# Mutating a nanobody at the surface of Listeria RecX

The nanobody covers a patch of the Listeria regulatory protein RecX that spans an acidic helix, a neighbouring strand and a loop, with hydrophobic side chains scattered among the charges.

Target sequence: MKITAITAQQKNKERYNIFVDENYLFSVDEAVLVKFQLKKNKSLTNEEIDEIVEADEIRKGLNRAIQFLARRVRSEKEVRDYLKKQEISEVHISTVIQKLADMNYLDDAEFAKLYIKRK

Starting nanobody sequence: QVQLVESGGGLVQAGGTLKLSCAASGSISSMKELAWYRQAPGKQRELVASITRFGRTYYADSVKGRFTISKDNAENTLYLRMNSLKPEDTAVYYCKAIEATPDSRYAYWGQGTQVTVSS

Residues are numbered sequentially along each chain, not by an antibody scheme. At the start, the binder's CDR2 lies against target D50 and E54, CDR1 reaches target E57, CDR3 meets target Y24, and framework residue L47 rests on target E90 and V91. All structures and outcomes here are computed, and none is measured in an assay. Each trial mutates the best design so far and is compared with it.

## 1. S30->T + R56->K + D103->Y + A107->D

These four mutations leave predicted binding about the same and are not carried forward. In CDR2, K56 preserves the arginine's salt bridge to target E54 but not its packing against target D50. Binder positions 30 and 103 make no lasting contact in either form, while D107 brings a negative charge near target E87. Small effects may be cancelling here.

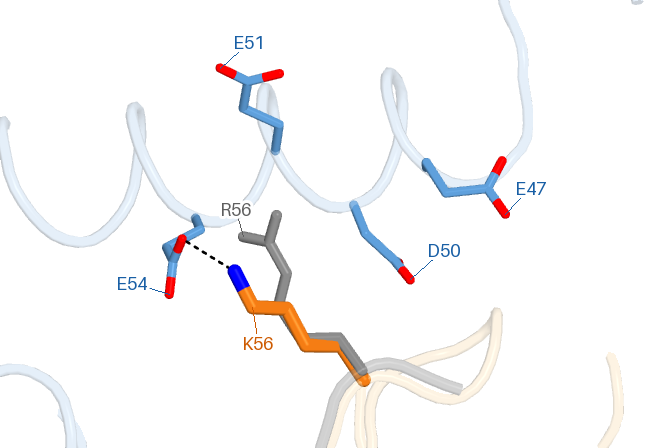
R56->K beside target D50, E51 and E54, with the old side chain in gray, the new one in orange and target residues in blue. The close-ups each come from a single predicted structure, whose polar contacts are dashed; the text counts only contacts that most of the models share.

## 2. T52->A

T52->A is predicted to improve binding and gives the new best design. In CDR2, the threonine's hydrogen bond to target D50 gives way to simple packing. The backbone of binder R56 now bonds to D50, and binder Y58 settles against target E54, although binder R53 loses its bond to the target L25 backbone. The smaller side chain probably lets the loop sit more closely around the aspartate.

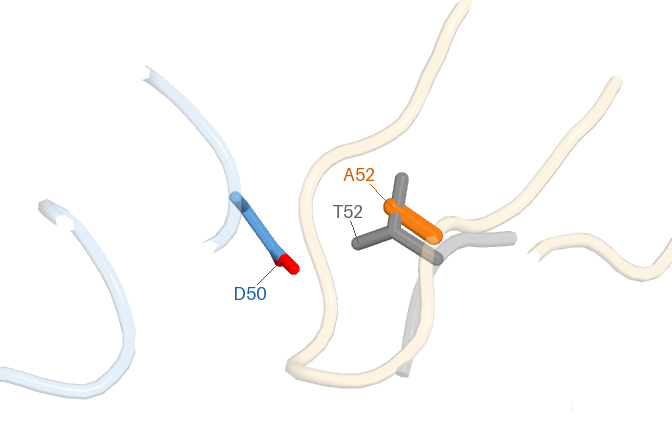
T52->A next to target D50.

## 3. A52->S + G55->H

With this pair, the nanobody is predicted to bind far more weakly, so neither mutation is kept. S52 restores a side-chain hydrogen bond to target D50, but the backbone bonds to D50 from binder positions 55 and 56 both disappear, and H55 only grazes it. Glycine may allow a turn that histidine disfavors, though the two mutations cannot be judged separately.

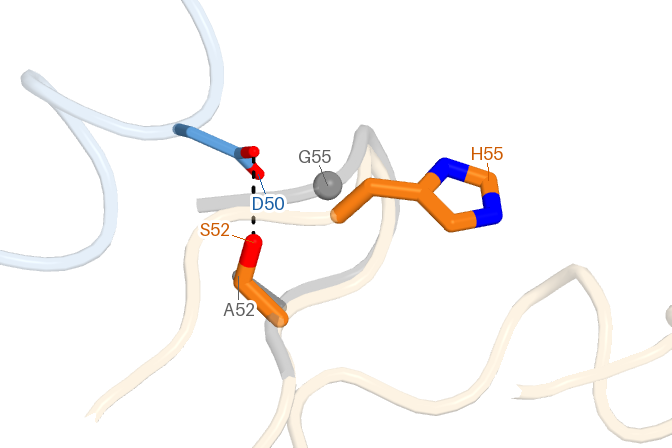
A52->S and G55->H around target D50.

## 4. T101->D

The T101->D variant is predicted to bind more weakly and is set aside. Both residues merely brush target Y24, but the surrounding CDR3 contacts shift. Binder A100 gains a backbone bond to Y24, while binder P102 loses one to target Q9 and binder R105 loses its salt bridge to target E57. The cost appears indirect, perhaps from a new charge disturbing the loop.

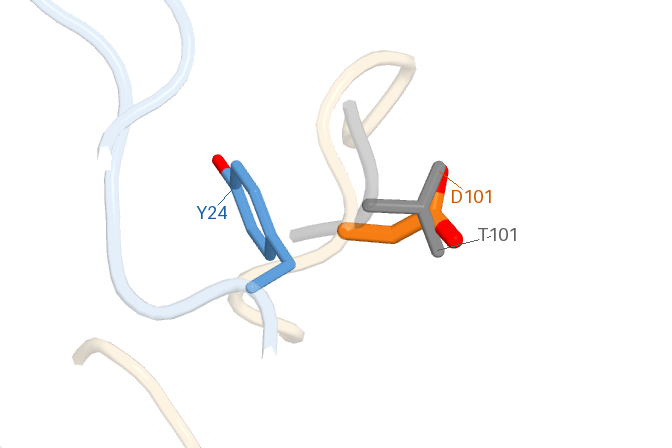
T101->D near target Y24.

## 5. F54->W + R56->S + Y58->N + R105->L

These mutations are predicted to impair binding severely and are discarded. No reliable placement of the nanobody emerges, so the new contacts are unknown. Beforehand, binder F54 lies among target M1, L25, N46, I49 and D50, binder R56 and Y58 hold target E54, and binder R105 pairs with target E57. Altering so many contacts together plausibly removes the anchorage.

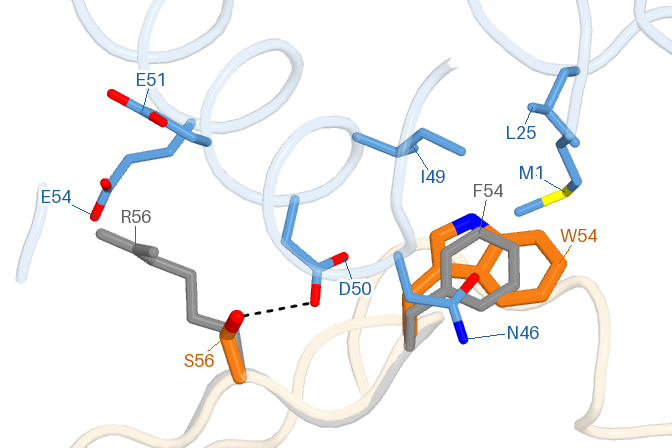
F54->W and R56->S with target M1, L25, I49, D50 and E54.

## 6. K32->F + S104->G

This combination is predicted to bind more tightly and becomes the best design so far. In CDR1, F32 gives up the lysine's salt bridge to target E57 but still lies against target V53 and E57, and it removes a positive charge near target K60. G104 lightly meets target E87, to which the backbone of binder R105 now bonds, and framework Y37 gains a hydrogen bond to target E90. Relieved repulsion and a more pliable CDR3 could both contribute.

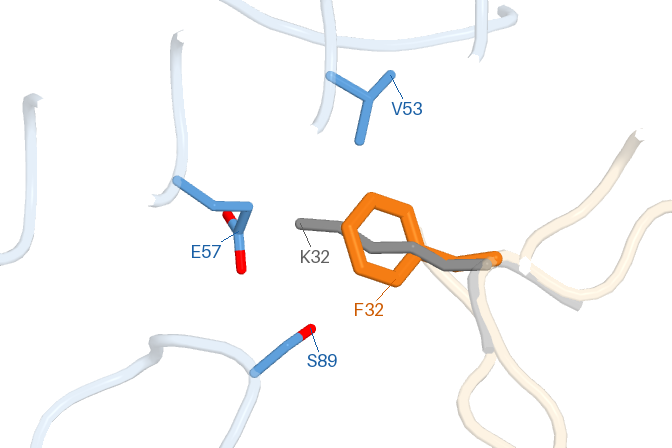
K32->F beside target V53, E57 and S89.

## 7. F32->R + F54->L + G55->L + R105->K

Predicted binding is much weaker with this set, which is dropped. The complex cannot be modelled with confidence. The mutations remove the binder's aromatic rings at target V53 and at target M1 and I49, and they add bulk to the turn whose backbone bonds to target D50. Disruption of CDR2 is a reasonable explanation, but no single mutation can be blamed.

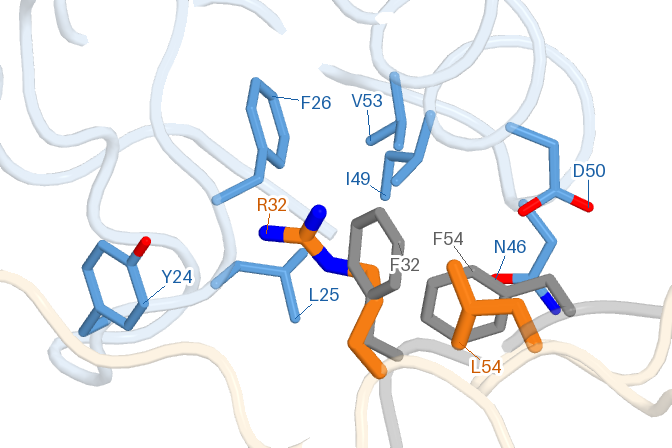
F54->L and F32->R with target L25, N46, I49, D50 and V53.

## 8. F32->L + Y58->F

Together these are predicted to impair binding, and the best design stands. L32 still touches target V53 but no longer reaches target E57. Lacking the hydroxyl, F58 loses the hydrogen bond to target E54 and also the contact with target H92, keeping only target V91. Binder Y37 and R105 let go of target E90 and E87, and new CDR3 backbone bonds to target Y24 and Q9 apparently do not compensate.

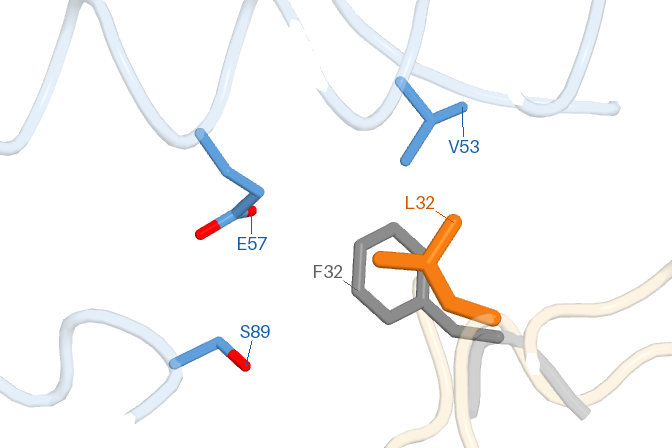
F32->L beside target V53, E57 and S89.

## 9. E33->H + S50->R

The double mutant is predicted to bind far more weakly and is not retained. Its new contacts look attractive: R50 forms a salt bridge with target E57 and a hydrogen bond to target H92, and H33 also bonds to E57. However, the bond from binder E33 to target S89 is gone, as is the packing of binder F32 against E57. A long arginine in place of a small serine may also crowd the interface.

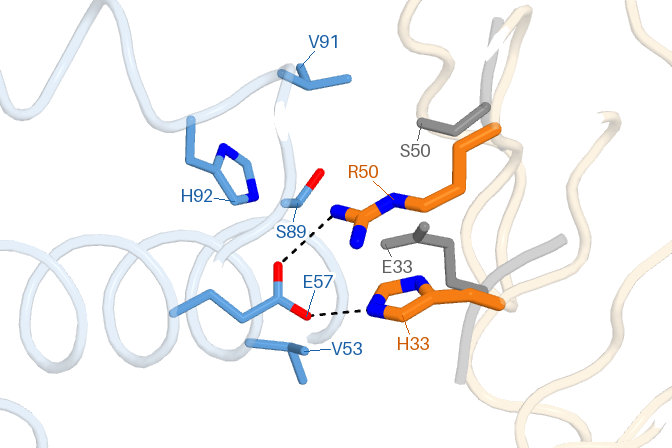
S50->R and E33->H among target E57, S89, V91 and H92.

## 10. F54->N + G55->D + Y58->F + G104->L

These four are predicted to impair binding greatly and are abandoned. The nanobody has no dependable modelled position, so any explanation rests on the earlier structure. There, N54 would offer little hydrophobic surface to target M1 and I49, D55 would put an acid beside target D50, and F58 could not hydrogen-bond to target E54. L104 would add bulk near target E87.

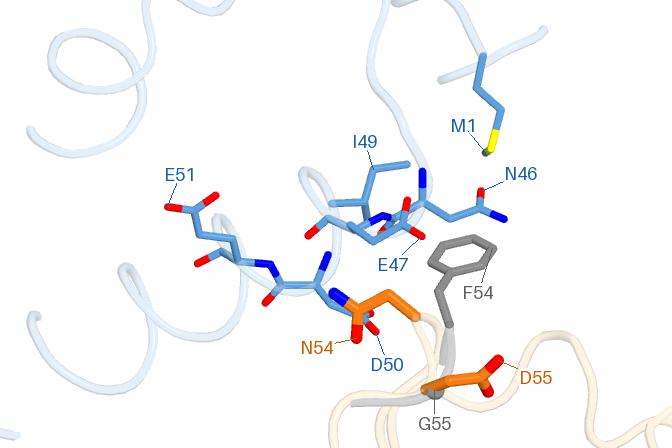
F54->N and G55->D, laid onto the earlier design's pose, with target M1, N46, I49 and D50.

## 11. A52->G + R53->K + F54->L + E99->R

Much weaker binding is predicted for this variant, and its mutations go no further. L54 keeps target N46 and I49 but loses target M1 and D50, and G52 makes no lasting contact. The backbone bonds from binder positions 54, 55 and 56 to D50 all vanish. K53 lies against target L25 as the arginine does, and position 99 stays out of contact. The loosened hold on D50 is the likeliest cause.

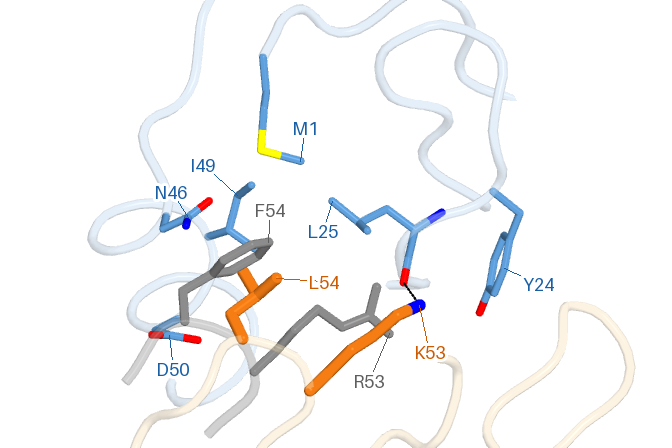
F54->L and R53->K with target M1, L25, N46, I49 and D50.

## 12. Y58->N

On its own, Y58->N is predicted to impair binding, so tyrosine stays. The asparagine touches target V91 but loses the hydrogen bond to target E54 and the contact with target H92. Binder R105 also parts from target E87. Phenylalanine loses the same contacts in trial 8, suggesting that this position needs both the ring's reach and the hydroxyl at its tip.

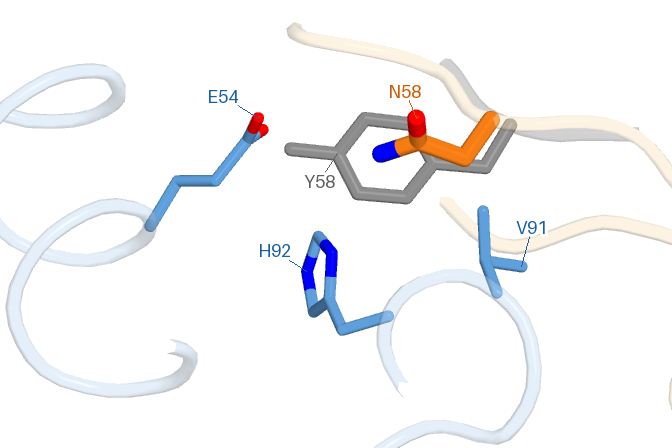
Y58->N among target E54, V91 and H92.

## 13. F32->Y

The F32->Y variant is predicted to bind more weakly and is passed over. Tyrosine keeps the packing against target V53 and E57 and adds a hydrogen bond to E57, yet binder R105 loses its contacts with target E87. The local contacts do not explain the result, although accommodating the hydroxyl may shift the neighbouring CDR3.

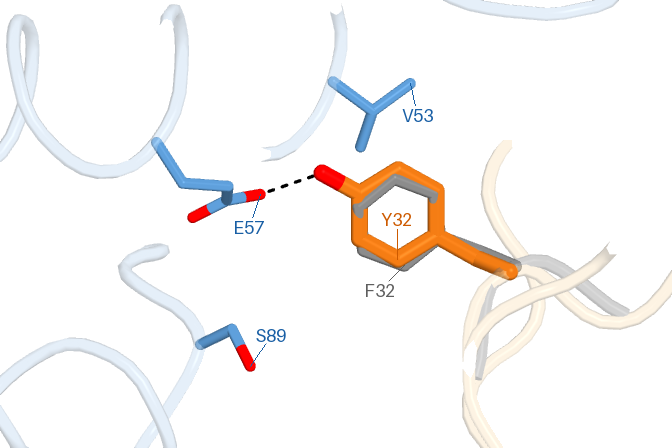
F32->Y beside target V53, E57 and S89.

## 14. E33->V

This single CDR1 mutation is predicted to impair binding sharply, and glutamate is retained. V33 has no lasting contact with the target, so the hydrogen bond to target S89 is lost, and binder R105 again leaves target E87. Histidine also loses the S89 bond in trial 9. Both results suggest that E33 helps position the nanobody against this target loop.

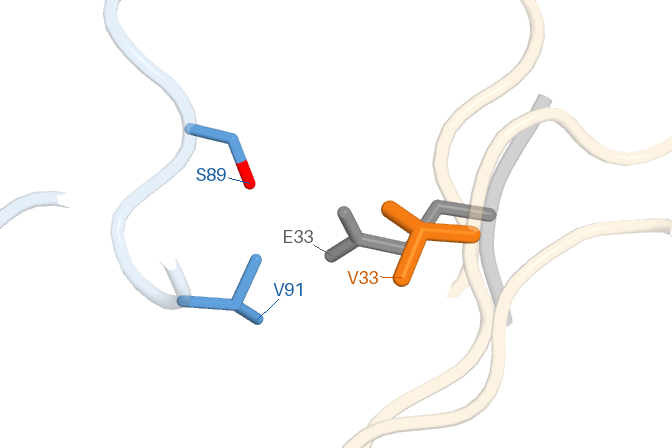
E33->V near target S89 and V91.

## 15. A52->T + F54->Y + R56->K + A107->S

This set is predicted to bind much more weakly and is rejected. T52 regains its hydrogen bond to target D50, while the backbone bonds to D50 from binder positions 54 to 56 disappear. Y54 packs much as phenylalanine does. K56 keeps the salt bridge to target E54 but lacks the arginine's broad contact along target D50, E51 and E54, and S107 touches nothing consistently. Restoring threonine probably contributes, given trial 2.

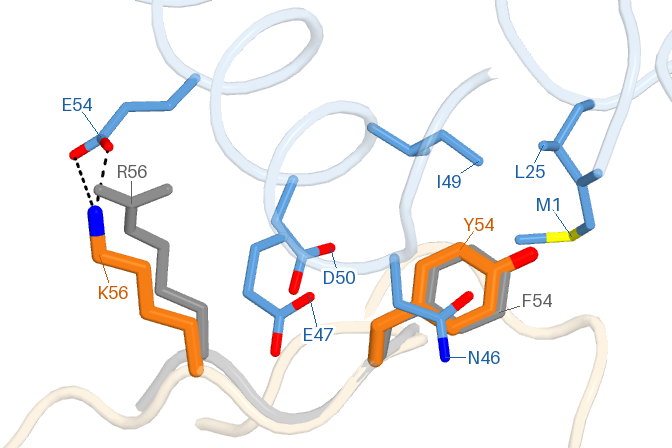
F54->Y and R56->K with target M1, N46, I49, D50 and E54.

## 16. F32->K + A52->T + R56->K + A107->P

A large loss of binding is predicted here, leaving the best design unchanged. K32 touches only target V53, and P107 makes no lasting contact. As in trial 15, T52 bonds to target D50, K56 keeps only its salt bridge to target E54, and the CDR2 backbone releases D50. Because binder F54 is intact this time, the pattern points toward the shared mutations at positions 52 and 56.

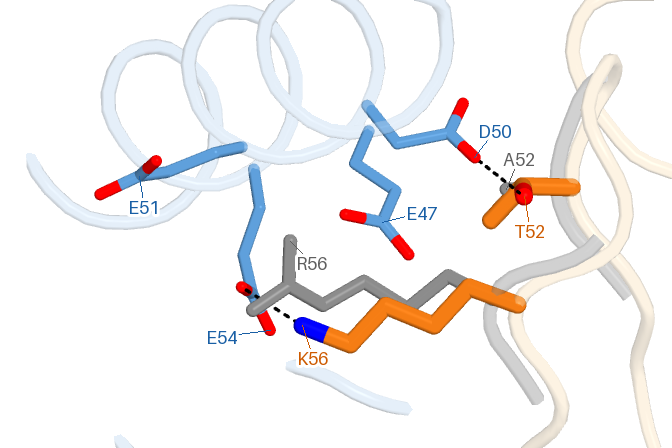
R56->K and A52->T with target D50, E51 and E54.

## 17. F32->K + S50->A + P102->L + R105->L

These mutations are predicted to improve binding, and all four are carried forward. In CDR3, L102 extends the proline's contact with target Y24 to target N17 and F19. L105 gives up the arginine's salt bridge to target E57 and its contacts with target E87, but rests on target I88 and removes a positive charge near target K60. K32 pairs with E57, while A50, like serine, only skims target V91.

Nearby, binder I98 settles against target I88 and S89 and binder K96 bonds to the I88 backbone, although binder Y37 loses its bond to target E90. Broader hydrophobic contact by CDR3 is a plausible source of the gain, but no mutation is isolated.

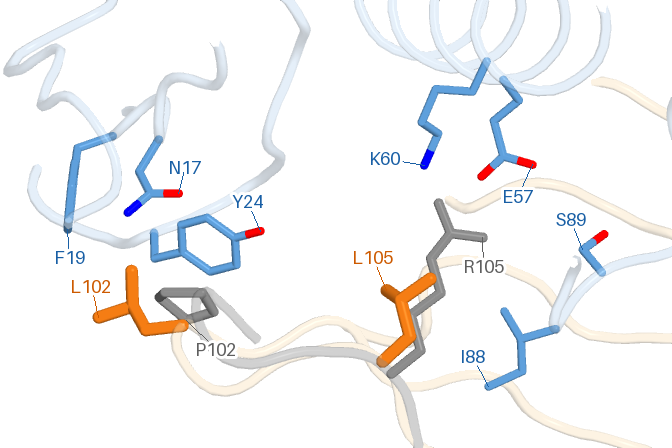
R105->L and P102->L with target N17, F19, Y24, E57, K60 and I88.

## The best design and what the target favors

The design from trial 17 is the best overall. It has a confidently modelled interface and is predicted to bind far more tightly than the starting nanobody. It carries S50->A + T52->A + P102->L + S104->G + R105->L, with position 32 back to lysine.

Final nanobody sequence: QVQLVESGGGLVQAGGTLKLSCAASGSISSMKELAWYRQAPGKQRELVAAIARFGRTYYADSVKGRFTISKDNAENTLYLRMNSLKPEDTAVYYCKAIEATLDGLYAYWGQGTQVTVSS

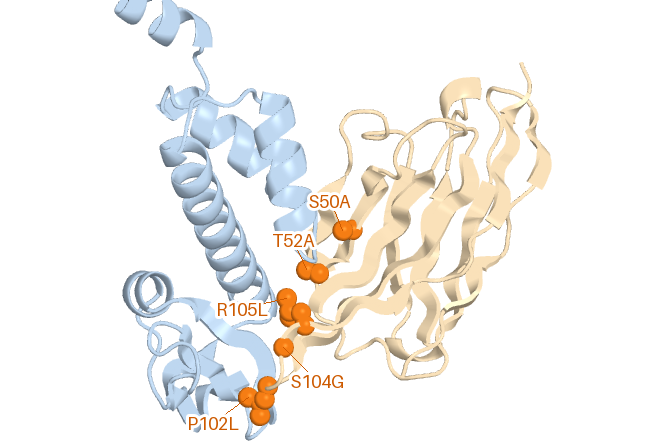
The whole final complex, with the target in pale blue, the binder in pale orange and side chains that differ from the start as orange spheres.

The predictions favor a CDR2 that holds target D50 through its backbone, with alanine at binder position 52 and glycine at 55. Around this turn, they favor F54 against target M1 and I49, R56 along the acidic helix, and Y58 linking target E54 to V91 and H92. In CDR1, they favor keeping E33 for its bond to target S89, while position 32 accepts phenylalanine or lysine at target E57, depending on its neighbours. In CDR3, the best design places leucines against target F19 and Y24 and against target I88, though the evidence for these comes only from a combined trial.

The predictions disfavor threonine at binder position 52, aspartate at 101, tyrosine at 32, and replacing E33 or Y58. With less certainty, they also disfavor bulk at 50 or 55 and smaller side chains at 54. On this surface, an added hydrogen bond or salt bridge is not expected to help if it displaces the close fit around it.